# A helical minibinder against Fructobacillus cysteine desulfurase

This site on the Fructobacillus cysteine desulfurase posed a problem of mixed chemistry. Its strands presented lysines, while its loops offered asparagine, exposed backbone and a little hydrophobic surface. A binder had to cover the nonpolar patches while finding partners for the polar groups it stripped of water.

The target sequence, possibly just one domain of the protein: MAFSKTVTVPKDGTYQIDPQIKKFTLLDLGFMTNNAGAYVLQRPLQPDLPIDQSIKLKIVFKADLSAFKLDVVSAAGIGPVDIFDRADKADVVELYHYYLQELEERQVIKKQS

The starting 65-residue binder: DRPLREMRATLKTMLYAAMAEEEASKRARDQRAADRFSFLVDVLDYLINEVEAEMRRVAARGGDN

Structure prediction before any mutation:
Amino acid sequence: MAFSKTVTVPKDGTYQIDPQIKKFTLLDLGFMTNNAGAYVLQRPLQPDLPIDQSIKLKIVFKADLSAFKLDVVSAAGIGPVDIFDRADKADVVELYHYYLQELEERQVIKKQS
Amino acid sequence: DRPLREMRATLKTMLYAAMAEEEASKRARDQRAADRFSFLVDVLDYLINEVEAEMRRVAARGGDN
């Protein structure tokens, strides 16, 4: 998906950047800069697989934090991958929401009401 | 290695161009085009990482000594 101020996750909800977002929080969470200077975090969604074979939650913030992307991606980091129609969906969706909840608690993203 | 460095430079130029096209497509409200360029950005970022990994492997083998 393209960079946006909000991201709607199918069968879940709409997320926005938390207004209290700080760069040091991103770095503390393990975000790293990619080749475009954006902050990137990837987290595996299939813990029974080697990390290099797992689909991942990928979140990308522009360097100025003005927009973000939120996707499930292949092990290569290329998206999108739909998790809500998978046979292993219950386990993948649970871990997906766990990571998003952590990001909300750390004031990185915020679910719209 | 010079060929790998040149490849990385070319891919970075393409990456920045793809990012600019993504943003321009967004401004034009062409969501399909914006998403296609976003996919291209993902691919180019992956390829740059692969080139850099190969550069590290070559350096570890002592290719310039």

All structures here were modelled, and every effect on binding is a prediction rather than a measurement.

The binder initially met the site with two helices. On helix 1, Leu15 and Met19 lay against the target's Asn35–Ala36 loop, and Glu22 and Glu23 paired with target lysines. Helix 2 ran from the target's N-terminus past its Lys58 and Ile78 to its Asn35.

## Round 1: K26E

The predicted effect of K26E on binding, judged against the starting design, was an improvement. Lys26, on binder helix 1, had only grazed target Ala2, Phe3 and Ser4, whereas glutamate formed a salt bridge with target Lys62. Binder Asp42 also gained a bridge to target Lys69, though binder Glu22 and Val43 lost contacts. Removing a positive charge near a target lysine plausibly helped. This became the running best.

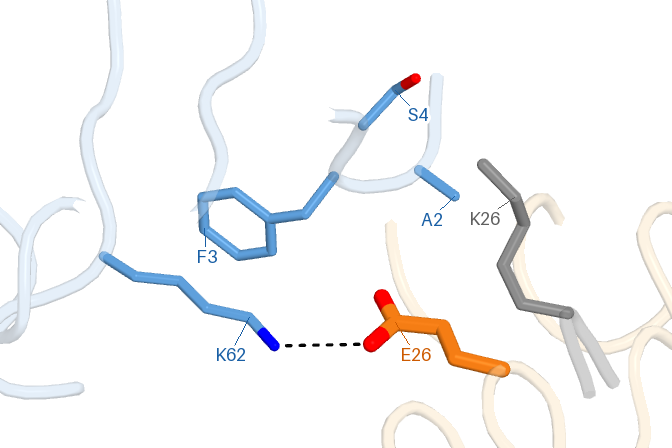
K26E near target Ala2, Phe3, Ser4 and Lys62, with the old side chain gray, the new one orange and target residues blue. Only one of the repeated predictions is pictured each time, with dashes for its possible hydrogen bonds; only those that persist from model to model count as bonds in the text.

## Round 2: L15T

Introducing L15T brought a steep decline in predicted binding. Binder Leu15 had rested against target Asn35, and with threonine the complex could not be placed reliably. A shorter, polar, β-branched residue probably covered that loop poorly and suited the helix less. Leucine stayed.

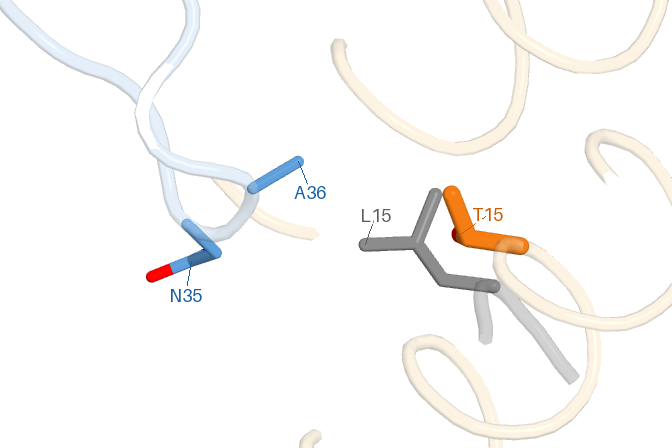
L15T beside target Asn35 and Ala36.

## Round 3: D35F

Checked in silico, D35F looked like a downgrade and was dropped. Asp35, on binder helix 2, had accepted a hydrogen bond from the backbone of target Ala2. Phenylalanine cannot do that, and it settled against target Gly79 and Pro80 in a shifted pose. Both salt bridges gained in round 1 disappeared, and the new contacts apparently did not compensate.

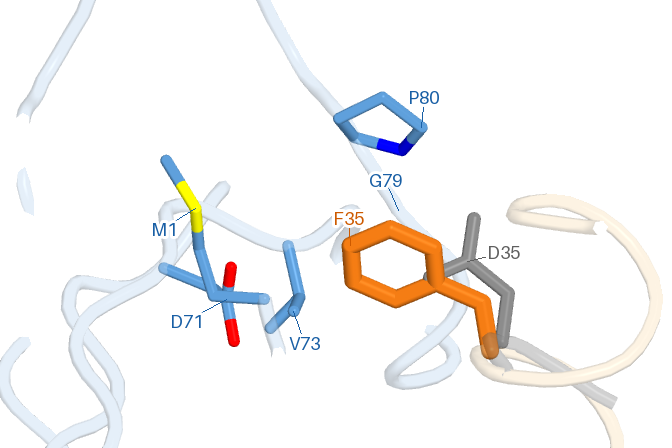
D35F with target Met1, Gly79 and Pro80, the old binder laid onto the new pose.

## Round 4: D42K

The computed effect of D42K, relative to the running best, was a large reduction in binding. Asp42, midway along binder helix 2, had bridged target Lys58 and Lys69. The lysine variant found no dependable pose, presumably because it set a positive charge among like charges. It was discarded.

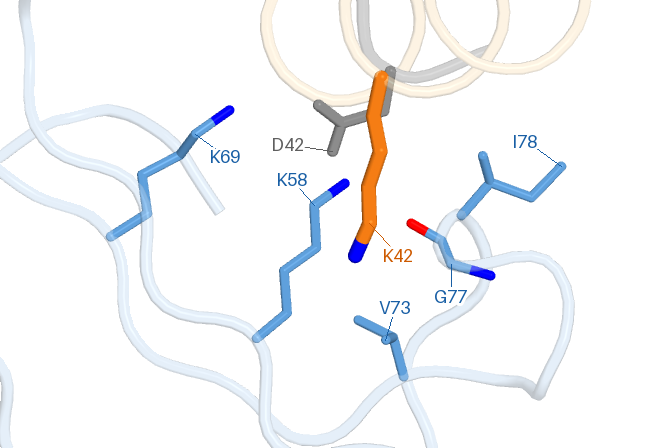
D42K near target Lys58, Lys69 and Ile78, the variant laid onto the earlier design's pose.

## Round 5: D42R

Putting in D42R gave a decline in modelled binding. Arginine gave up the bridges to target Lys58 and Lys69 and hydrogen-bonded to the backbone of target Ala76. The pose shifted, and binder Asp35 and Ser38 lost their bonds to the target's N-terminal backbone. Again a cation seemed ill suited to these lysines, and aspartate stayed.

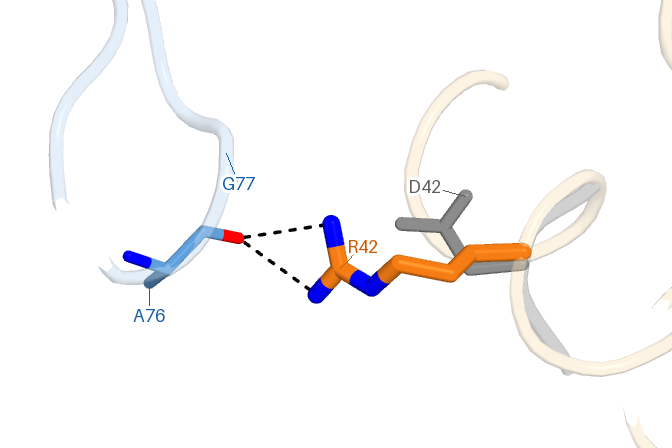
D42R with target Ala76 and Gly77, the old binder laid onto the new pose.

## Round 6: L15F

In the calculation, L15F looked like a severe downgrade and was set aside. Where leucine had nestled against target Asn35, phenylalanine left no trustworthy model of the complex. Hydrophobicity alone seemed insufficient, perhaps because the rigid ring was too bulky.

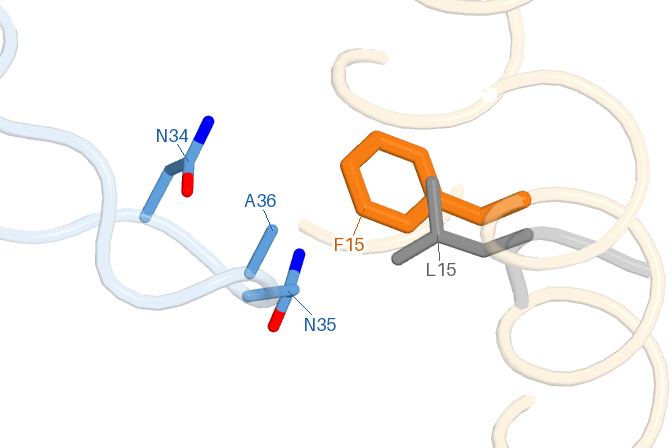
L15F beside target Asn34, Asn35 and Ala36.

## Round 7: L15H

Judged against the running best, L15H greatly reduced predicted binding. Histidine kept leucine's contact with target Asn35 and added a hydrogen bond to it. However, binder Asp45 lost its packing against target Asn34 and its bond to the target Asn35 backbone, and binder Asp42 lost target Lys69. The ring may have disturbed more valuable interactions than it supplied. It was not kept.

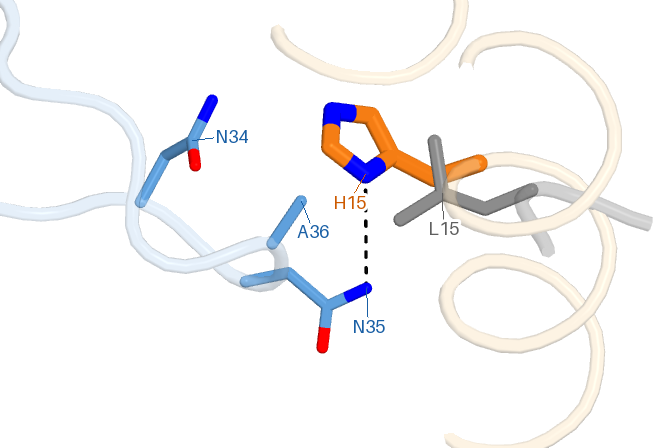
L15H beside target Asn34, Asn35 and Ala36.

## Round 8: E52Q

Introducing E52Q produced no real shift in computed binding. Glutamate and glutamine alike only brushed target Asn35 from binder helix 2, so charge at this peripheral position seemed to matter little. The running best kept Glu52.

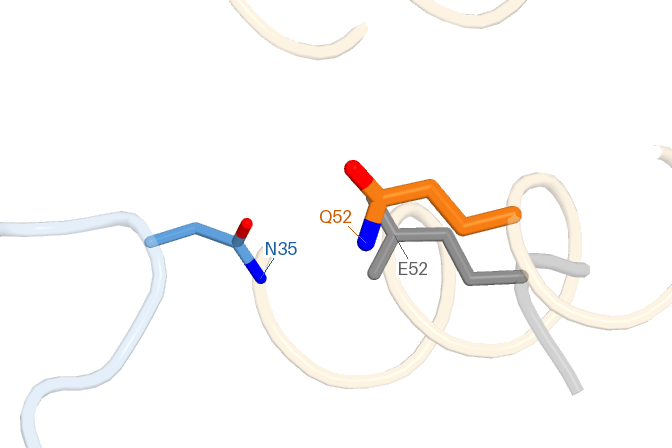
E52Q near target Asn35.

## Round 9: F39P

Checked in silico, F39P looked like a step down and was dropped. Binder Phe39 had lightly touched target Ile78 and Gly79, while proline made no lasting contact, although binder Val43 now reached target Ile78. Proline lacks a backbone amide hydrogen, so the cost may have come from straining helix 2.

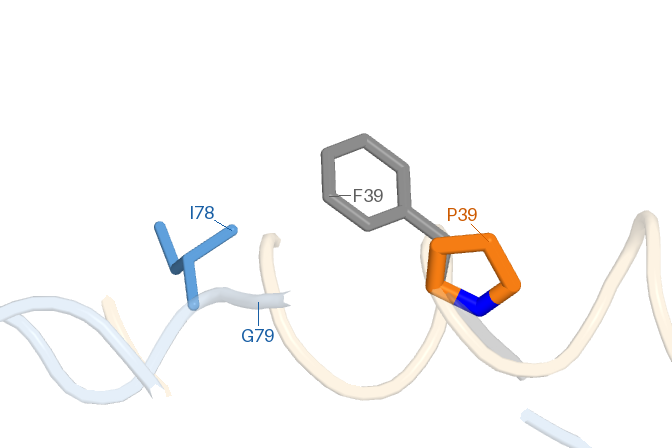
F39P near target Ile78 and Gly79.

## Round 10: F39M

The predicted effect of F39M on binding was neutral. Methionine lay against target Ile78 more fully than phenylalanine had, and binder Val43 joined it. Either hydrophobic, helix-compatible residue apparently served, and the extra packing brought no evident benefit. Phe39 stayed in the binder.

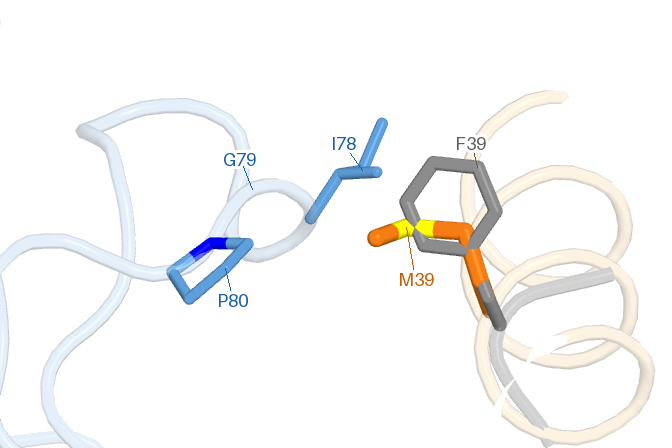
F39M near target Ile78, Gly79 and Pro80.

## Round 11: E26M+E52T

Introducing E26M+E52T left modelled binding about where it was. Binder Met26 traded the bridge to target Lys62 for packing against target Ala2, and binder Thr52 lost the faint contact with target Asn35. New packing may have offset the lost bridge, or removing lysine may have been what mattered in round 1; the paired edits could not settle this. Neither was kept.

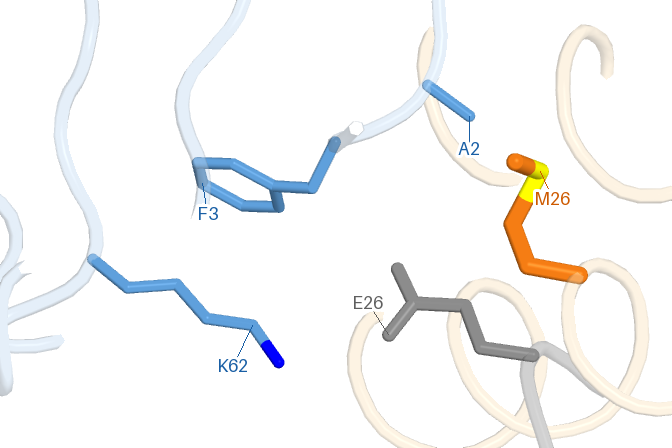
E26M with target Ala2, Phe3 and Lys62.

## Round 12: D45N+E52T

When modelled, D45N+E52T looked like a major downgrade. Asp45, on binder helix 2, had lain against target Asn34 and hydrogen-bonded to both backbone and side chain of target Asn35. The variant had no reliable pose and was discarded. I suspected D45N, which swaps an acceptor oxygen for a donor, since E52T had been tolerated in round 11, but neither edit was tested alone.

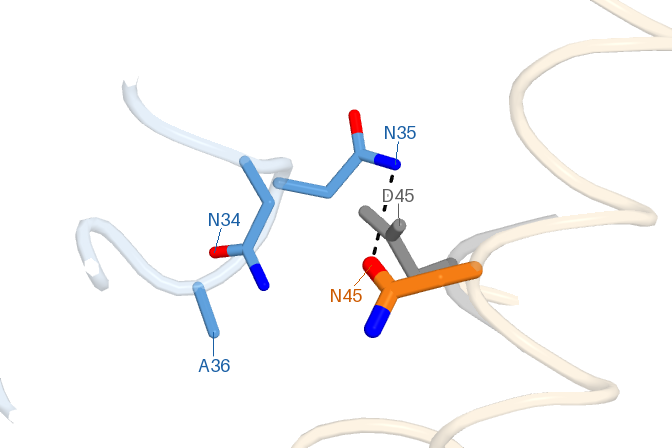
D45N beside target Asn34, Asn35 and Ala36.

## Round 13: D35E

The effect of D35E, judged against the running best, was an improvement in predicted binding. Aspartate's hydrogen bond to the target Ala2 backbone gave way to glutamate packing against target Met1 and Ala2. The extra methylene probably let it lie along the N-terminus while keeping the negative charge that phenylalanine had lacked. D35E was carried forward with K26E.

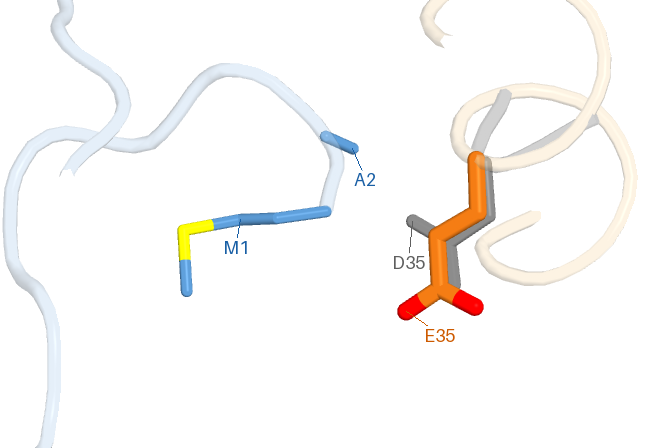
D35E beside target Met1 and Ala2.

## Round 14: Y46F

Making the Y46F edit gave no appreciable change in expected binding. Either ring, projecting from binder helix 2, covered target Ala76 and Ile78, which suggested that the hydroxyl added little on this nonpolar patch. Tyrosine was retained.

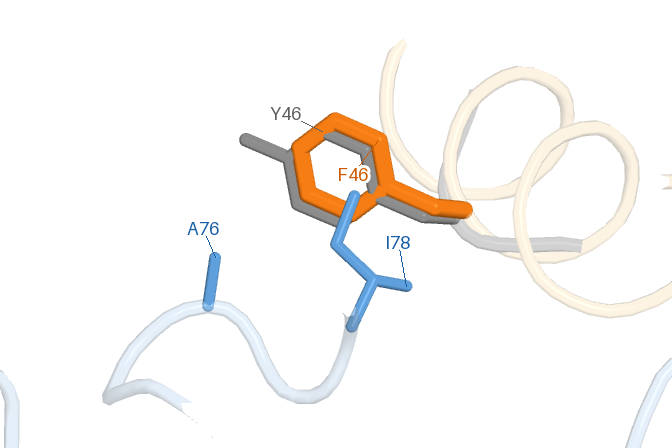
Y46F against target Ala76 and Ile78.

## Round 15: S38N+V41A

Checked in silico, S38N+V41A looked far worse, and both edits were dropped. Binder Ser38 had hydrogen-bonded to target Lys69 and the target Met1 backbone. Asparagine kept only the lysine bond and pressed against target Ala2, Phe3 and Lys69, while binder Glu22 and Glu35 lost packing nearby. Binder Ala41 lacked valine's glancing contact with target Ala36. Crowding at the target's N-terminus was plausible, but the edits could not be separated.

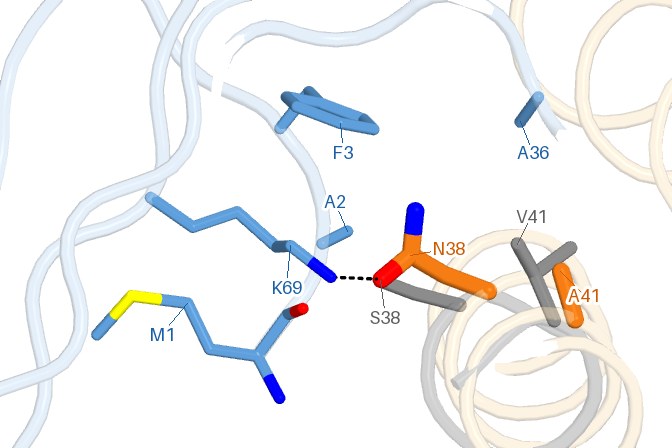
S38N+V41A with target Met1, Ala2, Phe3, Ala36 and Lys69.

## Round 16: D45E

The computed effect of D45E was a large reduction in binding. The longer acid reached target Lys58 for a salt bridge and abandoned aspartate's contacts with target Asn34 and Asn35. Binder Ile48 and Asn49 also lost hold of target Asn35. With charge unchanged, this suggested that the loop depended on aspartate's exact reach. Aspartate stayed.

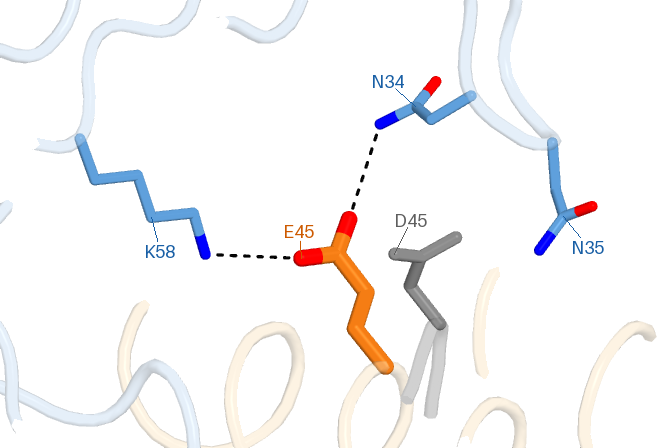
D45E with target Asn34, Asn35 and Lys58.

## Round 17: L15F

Introducing L15F, now with D35E present, again gave a steep fall in predicted binding. Leucine had still rested on target Asn35, and the variant again could not be docked convincingly. The distant D35E apparently made no room for the ring, so leucine remained.

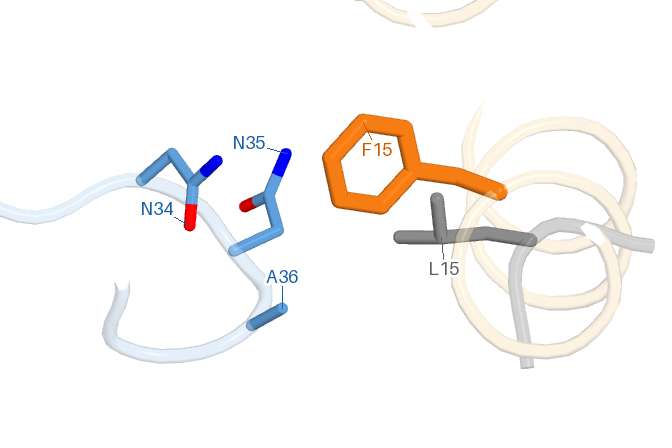
L15F next to target Asn34, Asn35 and Ala36.

## Round 18: D1S+Y16K

In the calculation, D1S+Y16K looked like an upgrade. Neither aspartate nor serine in the binder's N-terminal loop held a target contact. On binder helix 1, Tyr16 had only skimmed target Asn35, and lysine touched nothing on the target consistently. The contacts did not explain the gain, and neither edit could be credited alone. Both entered the running best.

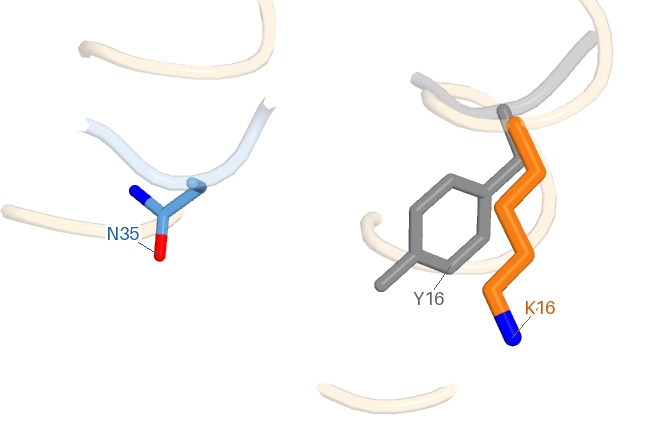
Y16K near target Asn35.

## Round 19: D42N+D45T

Against the running best, D42N+D45T sharply reduced predicted binding and was rejected. Binder Asp42 had paired with target Lys69, and binder Asp45 had held target Asn34 and Asn35. Without these carboxylates no credible pose emerged. That fitted the earlier results at both positions, though each edit's share remained unknown.

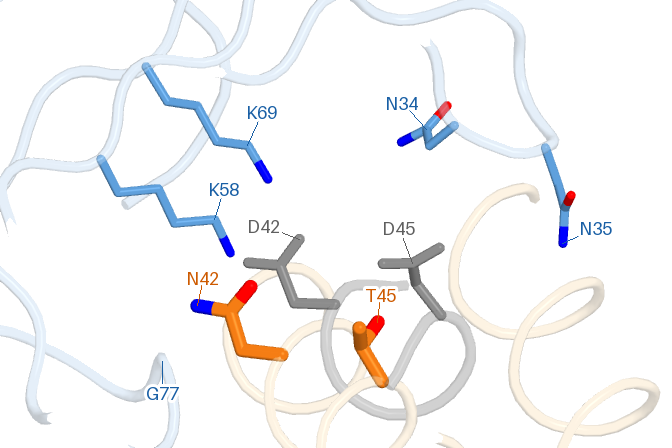
D42N+D45T with target Asn34, Asn35, Lys58 and Lys69.

## The final design: D1S+Y16K+K26E+D35E

The best design overall came from round 18: SRPLREMRATLKTMLKAAMAEEEASERARDQRAAERFSFLVDVLDYLINEVEAEMRRVAARGGDN

Its predicted binding was far better than that of the start, and its interface was modelled with confidence.

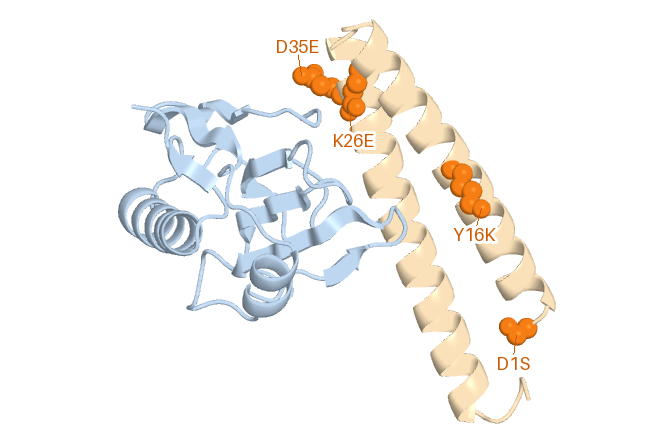
The whole final complex, with the target pale blue, the binder pale orange and side chains that differ from the start as orange spheres.

The predictions favored a close fit around target Asn35, with leucine at binder position 15 and aspartate at 45, accompanied by binder Ile48 and Asn49. Facing target Lys58 and Lys69, they favored aspartate at binder position 42. At the target's N-terminus they preferred binder Glu35 and probably the small Ser38, although that serine was only changed in a paired edit.

Other binder positions allowed more latitude. Glutamate was preferred to lysine at 26, near target Lys62, with methionine tolerated in a paired edit. Over target Ile78, phenylalanine or methionine served at 39 and tyrosine or phenylalanine at 46. Binder Ser1 and Lys16 were favored together, for no clear structural reason.

The models argued against a positive charge at binder position 42, proline at 39, phenylalanine at 35, a ring or threonine at 15, and a longer acid at 45. Above all, they favored preserving the fit around the target's asparagine loop, even when disturbing it offered a new hydrogen bond or salt bridge.